User: How does this minibinder sit on its target, an NlpC/P60 domain-containing protein from Paenibacillaceae?

Target: MKKKSFIFVALAASISFGSLNVSSISAASQSTAVQTSNLRENVINSGMKYLGTPYEFGSSRSNTQTFDCSDFVRQAYKEGTGVTIPPDSRKQGAYVKENGSHTKNWQELKPGDIMFFMSYRGNNESSYTGIDKNTARITHNGIYLGNGKILHTYSKKSGGVRIDNIPGTQWEKRFLFGGSTLN

Starting design: QPMPLSQMSLAQMIQLILRIKAVERKQGKAAGAALKQEYLDNSTDPDADKAFLSLVRIVDKADADDASN

Predicted starting complex, target first:
Amino acid sequence: MKKKSFIFVALAASISFGSLNVSSISAASQSTAVQTSNLRENVINSGMKYLGTPYEFGSSRSNTQTFDCSDFVRQAYKEGTGVTIPPDSRKQGAYVKENGSHTKNWQELKPGDIMFFMSYRGNNESSYTGIDKNTARITHNGIYLGNGKILHTYSKKSGGVRIDNIPGTQWEKRFLFGGSTLN
Amino acid sequence: QPMPLSQMSLAQMIQLILRIKAVERKQGKAAGAALKQEYLDNSTDPDADKAFLSLVRIVDKADADDASN
């Protein structure tokens, strides 16, 4: 008699590690009943529902069965804020710079901000020191969770949407800037 | 009085987990474990506990993956 509908949210979050338990997530009124007006929490909550969703380069923006990096970020922002941001990581980067706040210091980012990255150049810091990061091509992005964690997807090898660390990893070396239009 | 896990959204749960991990890094594993246990001890909803612990495992996997690199 105490088995509340929160069970469905717990099952969806814990069992799927992806989007396979969509009905359990949509039945979990906890996101509507305990939702705040905090857009940053809404973006993160929306993105977390997709943990484990498979990676597909060039994924269709018309479904949520697979993602590439910018498709995932776009979907999380669409669901969390009602705003559809541009379809690819380069246009998303320009959008943030033109319409929001941004920083080149990832430690200044807030939860829900978008992180933008250049291509992998190796494990050594020296592989990145000759690069003008102000003009480097954006090739990847993801959602900052706070405390040095990112929610993103970048390859089939990665196992889909996942959480990774920034400090001491390739992601710190590849980081160009981050920010958002959120307050 | 910690917020009950049953009242947390997924976003609130992940933020709590990241705070626990930060305490663990700054103050040691015992301090992180104590904070985590405070929320579990305050819980009366075993399904909320399962959701929370599943998310803890996902975050722990990120740390374990880094350790193998």

Reply: It uses its first and third helices. In helix 1, L10 and I14 rest against target M48, A11 against target E41 and I44, and L18 against target L145, N147 and K149. In helix 3, I58 and A62 meet target I163, while D63 and D65 form salt bridges with target K149 and R162, respectively. All structures and binding effects here are computed, with no experimental test.

User: What does I14F+S54R do to the binder?

Reply: The modelled interaction gets much stronger, making this the current lead. F14 keeps the contact with target M48 and also reaches L145, K149 and I163, plausibly because its ring spans more nonpolar surface. In helix 3, R54 hydrogen-bonds to the target's L51 backbone, where serine had no steady partner. The binder shifts, and its Q15 and D66 lose hydrogen bonds. This step cannot separate the two substitutions.

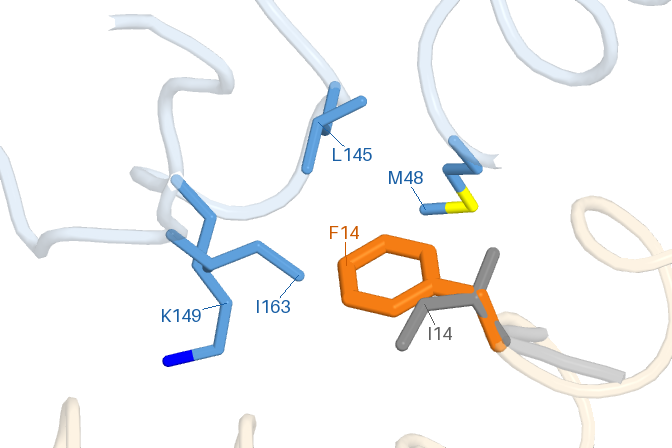
I14F, with the old side chain gray, the new one orange, and target M48, L145, K149 and I163 blue. Each close-up shows one of several predicted models, with close polar atoms joined by dashes; the text goes by what most predictions agree on, which may be fewer bonds.

User: And S9A+D63W on that lead?

Reply: It is predicted to weaken binding greatly. No reliable pose emerges, but the substitutions remove the groups linking loop residue S9 to target E41, and D63 to target K149 and N165.

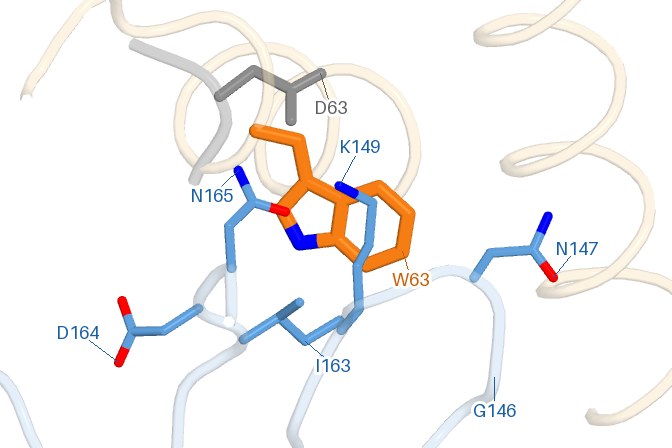
D63W overlaid on the earlier pose, near target K149, I163 and N165.

User: What about F14R+N69R?

Reply: This pair is predicted to destabilize the complex severely, leaving the binder's placement uncertain. Its terminal N69 only grazes target T169, so the likelier cause is trading the buried-looking F14 ring for a positive charge beside target L145 and K149.

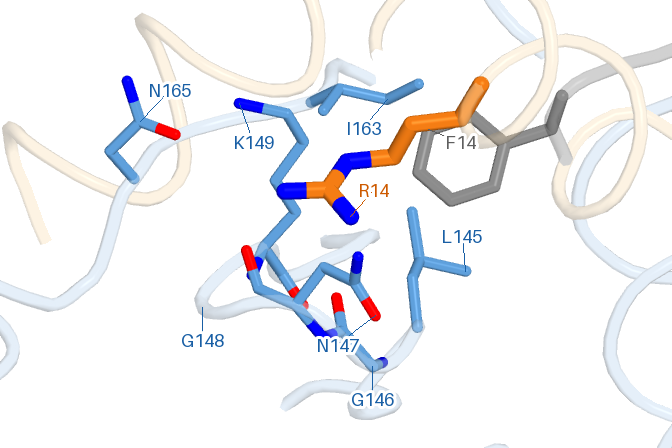
F14R overlaid on the earlier pose, among target L145, K149 and I163.

User: How does Q12K+A31Y fare?

Reply: The modelled interaction gets weaker. K12 turns a glancing contact with target E41 into a salt bridge, and binder position 31, in helix 2, has no steady partner either way. The contacts do not explain the loss.

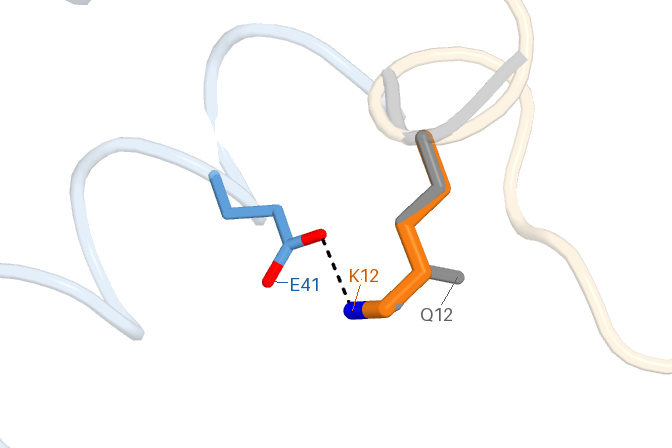
Q12K beside target E41.

User: What happens with A62M+N69L?

Reply: Binding is predicted to weaken sharply. M62 reaches beyond target I163 to K149 and D164, but the binder moves and its D63 loses both salt bridge and hydrogen bond. L69 makes no lasting contact. Methionine may be too bulky for the space alanine occupies.

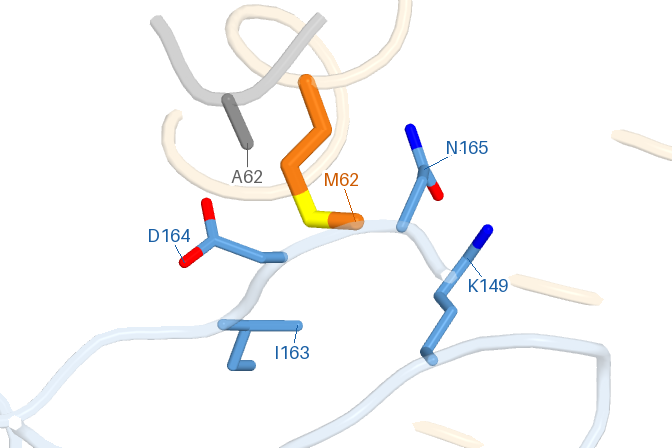
A62M with target K149, I163, D164 and N165.

User: And L10I+D63L?

Reply: The modelled interaction gets far weaker, with no dependable pose. Leucine cannot reproduce D63's polar bonds to target K149 and N165, and isoleucine may fit differently against target M48 and K49. Either could contribute.

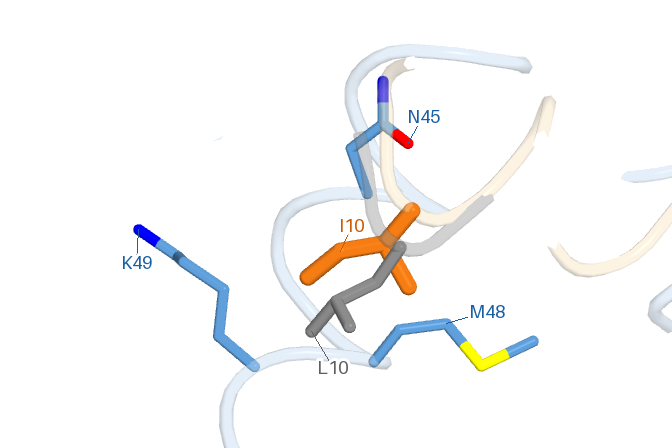
L10I near target N45, M48 and K49.

User: What does F14M+D63A give?

Reply: It is predicted to destabilize the complex greatly, and the binder cannot be placed reliably. A flexible chain replaces the aromatic ring, and the charge facing target K149 disappears again. Every D63 replacement so far points to a need for that carboxylate, though each comes with another substitution.

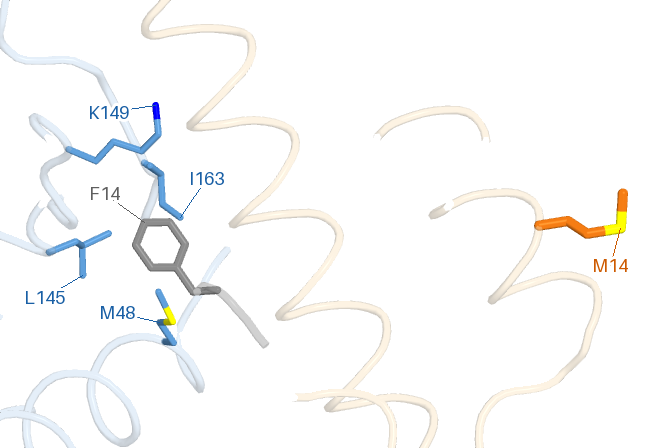
F14M overlaid on the earlier pose, with target M48, L145, K149 and I163.

User: How about L10V+L18I?

Reply: This step is predicted to weaken binding. V10 keeps target M48 and gains a backbone hydrogen bond to target N45, but no longer reaches K49. I18 retains leucine's partners, target N147 and K149. Both new side chains branch near the backbone, which may suit helix 1 less well.

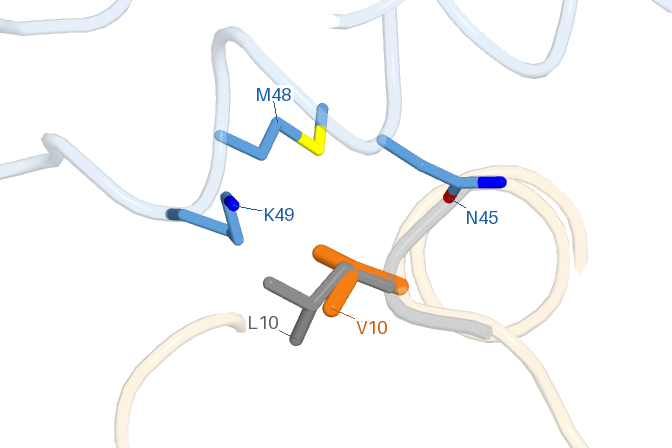
L10V beside target N45, M48 and K49.

User: And L18M+R54K?

Reply: Predicted binding is essentially unchanged, so the current lead stays. M18 lies against target N147 and K149 as leucine does. K54 loses the hydrogen bond to target L51, suggesting that bond is dispensable, unless methionine compensates.

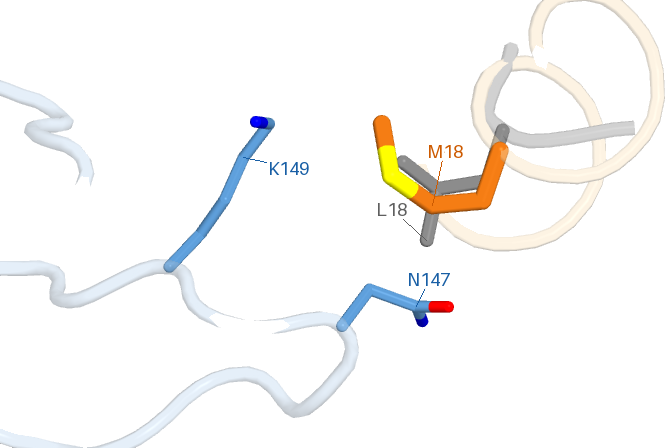
L18M with target N147 and K149.

User: What comes of L18F+D65I?

Reply: The modelled interaction gets much weaker. F18 keeps target N147 but loses K149, while I65 merely brushes target R162, where aspartate forms a salt bridge. The binder shifts and its A62 leaves target I163. The lost charge pair and the bulkier ring may both matter.

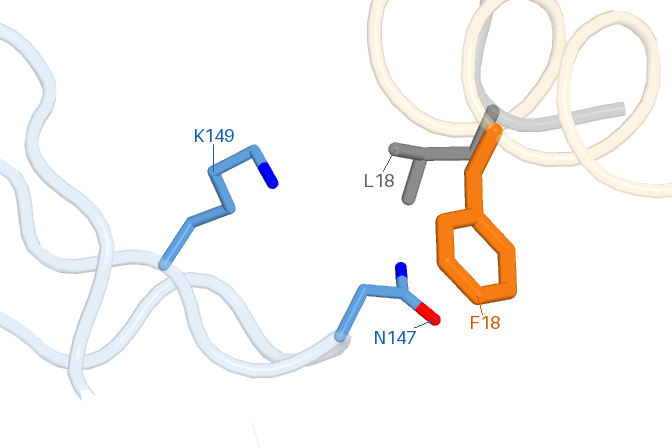
L18F beside target N147 and K149.

User: What about Q15G+R54E?

Reply: Together they are predicted to destabilize the complex. G15 gives up a faint contact with target L145, E54 loses the bond to target L51, and the pose changes. Glycine may loosen helix 1, and glutamate cannot donate a hydrogen bond to a backbone carbonyl.

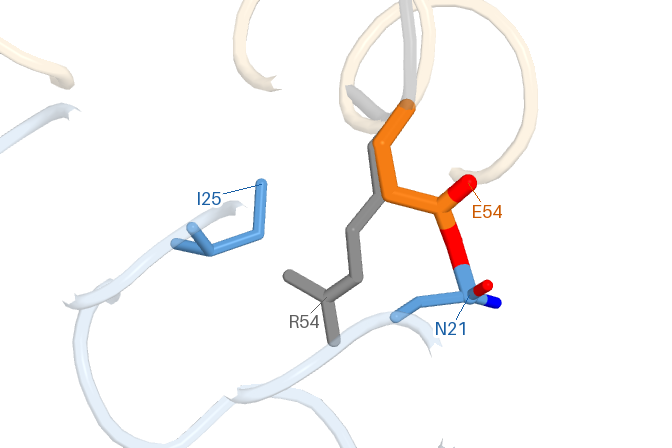
R54E with the old binder overlaid on the new pose, showing target N21 and I25.

User: How does A62Q+N69M compare?

Reply: It is predicted to weaken binding substantially. Q62 stays on target I163 and adds a hydrogen bond to its backbone, while M69 has no steady partner. However, the binder shifts, separating its I58 from target I163 and breaking D63's salt bridge. As with methionine, extra bulk at 62 seems to displace helix 3.

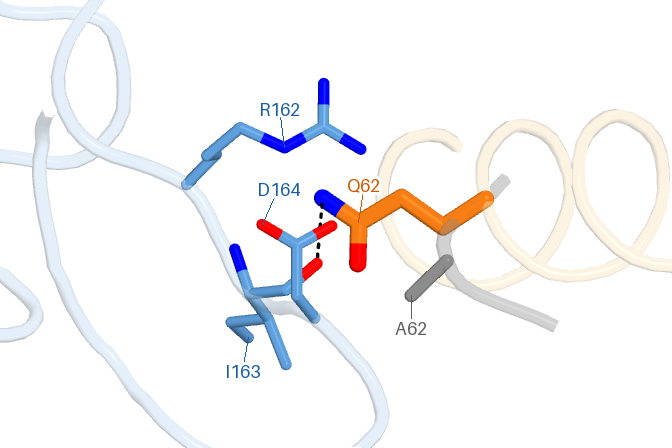
A62Q near target R162, I163 and D164.

User: And A11F+L18E?

Reply: This pair is predicted to stabilize the complex and becomes the current lead. Where A11 meets target I44 and N45, F11 covers E41, I44 and P111, with a backbone hydrogen bond to N45. E18 stays against target N147 and forms a salt bridge with K149. As the pose adjusts, binder L55 replaces F14 against target M48. Broader packing and charge pairing could each help.

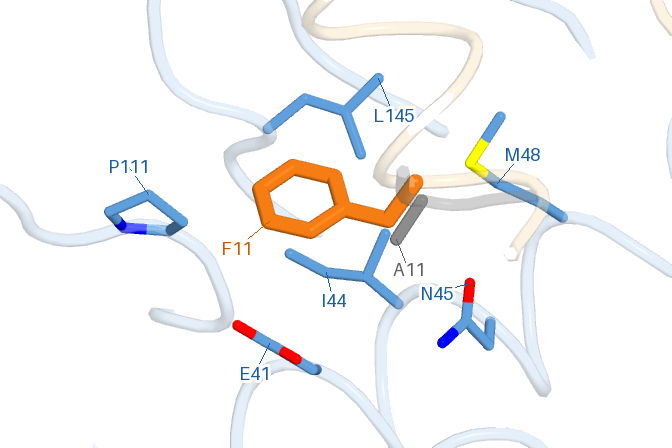
A11F among target E41, I44, N45 and P111.

User: What does M8I+F14I do to this lead?

Reply: The modelled interaction gets weaker. Binder loop position 8 has no steady contact before or after. I14 touches target M48 instead of L145 and K149, and the shifted binder's A62 leaves target I163. That supports a role for the ring's longer reach.

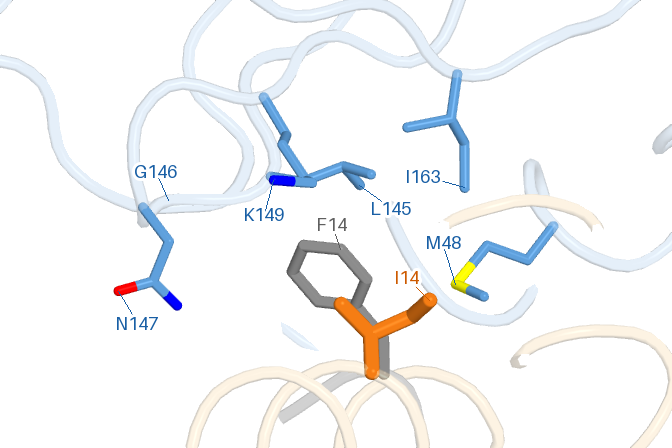
F14I with target M48, L145, K149 and I163.

User: And M8D+S9Q?

Reply: These loop substitutions are predicted to weaken binding. D8 gains a backbone hydrogen bond to target N45, but Q9 loses serine's bond to that residue, and the binder moves. The short serine may fit better just ahead of helix 1.

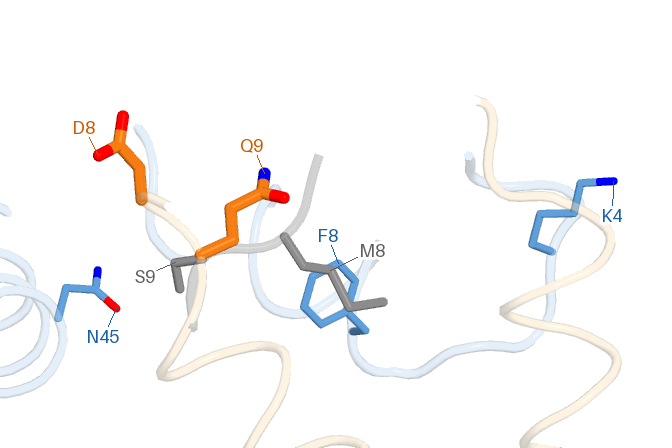
M8D+S9Q with target K4, F8 and N45.

User: What is the effect of V59S+A62P?

Reply: It is predicted to destabilize the complex. S59, like valine, only skims target I163, while P62 loses alanine's contacts with target I163 and N165. The binder's D63 and D65 salt bridges both break. Proline lacks a backbone amide hydrogen and probably distorts helix 3.

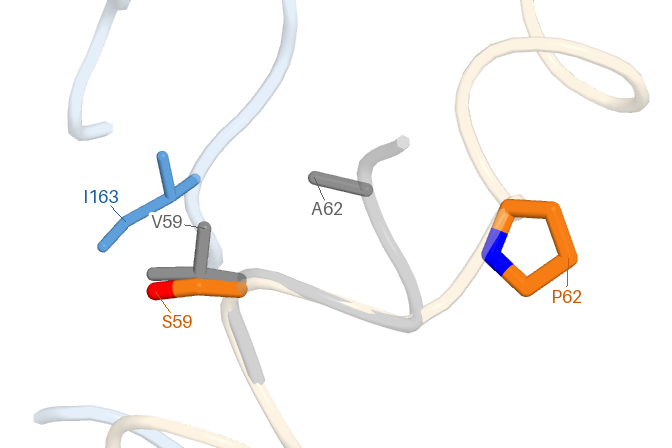
V59S+A62P near target I163, with the old binder overlaid on the new pose.

User: How about F11L+E18D?

Reply: The modelled interaction weakens. L11 keeps target E41 and I44 but misses P111. D18 hydrogen-bonds to target N147 and loses the K149 salt bridge. Both substitutions preserve general character while shortening the side chain, so reach appears to matter.

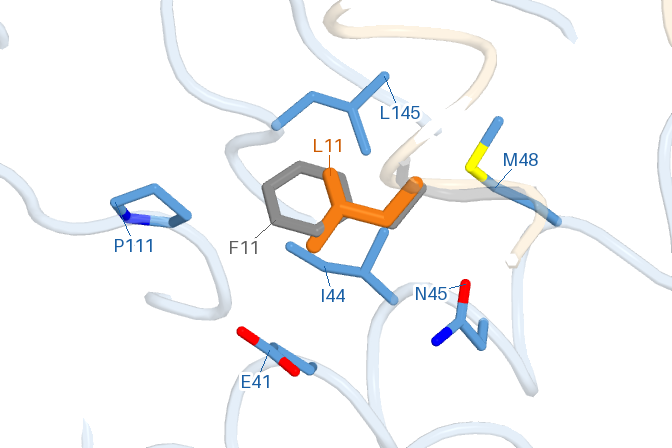
F11L among target E41, I44, N45 and P111.

User: And V59P+D66N?

Reply: Binding is predicted to weaken greatly. P59 loses valine's light contacts, and N66 leaves target N165 to graze Y154 and Q170. The binder also loses A62's packing and D63's salt bridge, again consistent with proline disturbing helix 3, though D66N may contribute.

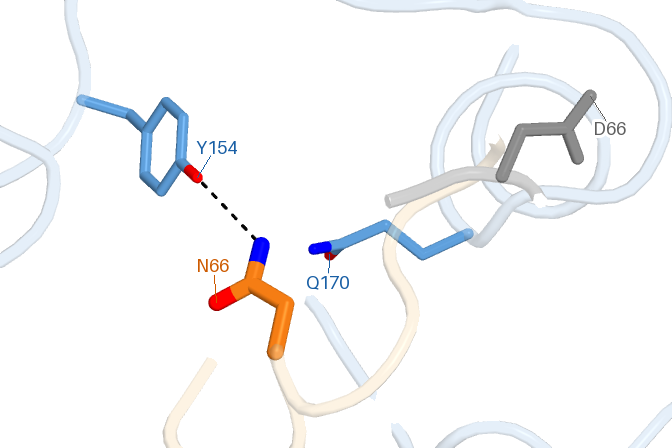
D66N near target Y154 and Q170, with the old binder overlaid on the new pose.

User: Which design comes out best overall?

Reply: The one carrying A11F+I14F+L18E+S54R, whose modelled interaction is far stronger than the starting design's.

Final design: QPMPLSQMSLFQMFQLIERIKAVERKQGKAAGAALKQEYLDNSTDPDADKAFLRLVRIVDKADADDASN

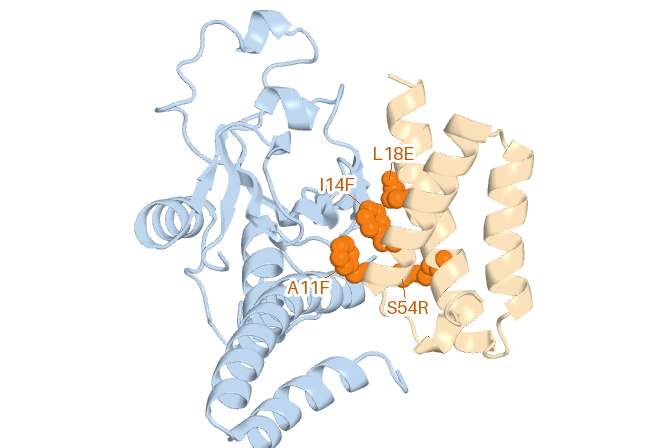
The final complex, with the target pale blue, the binder pale orange, and side chains that differ from the start as orange spheres.

User: What does this target want from a binder?

Reply: In helix 1, the predictions favor aromatic rings at 11, against target I44 and P111, and at 14, against target L145 and K149. They also favor leucine at 10 over target M48 and K49, and a glutamate at 18 long enough to pair with target K149.

In helix 3, they favor nonpolar I58 and a small A62 against target I163, with D63 and D65 facing target K149 and R162. Binder position 54 appears to accept arginine or lysine.

They disfavor bulk at 62, positive charge at 14, loss of those aspartates, and proline or glycine within the contacting helices. Because the substitutions come in pairs, each single-position preference remains an inference.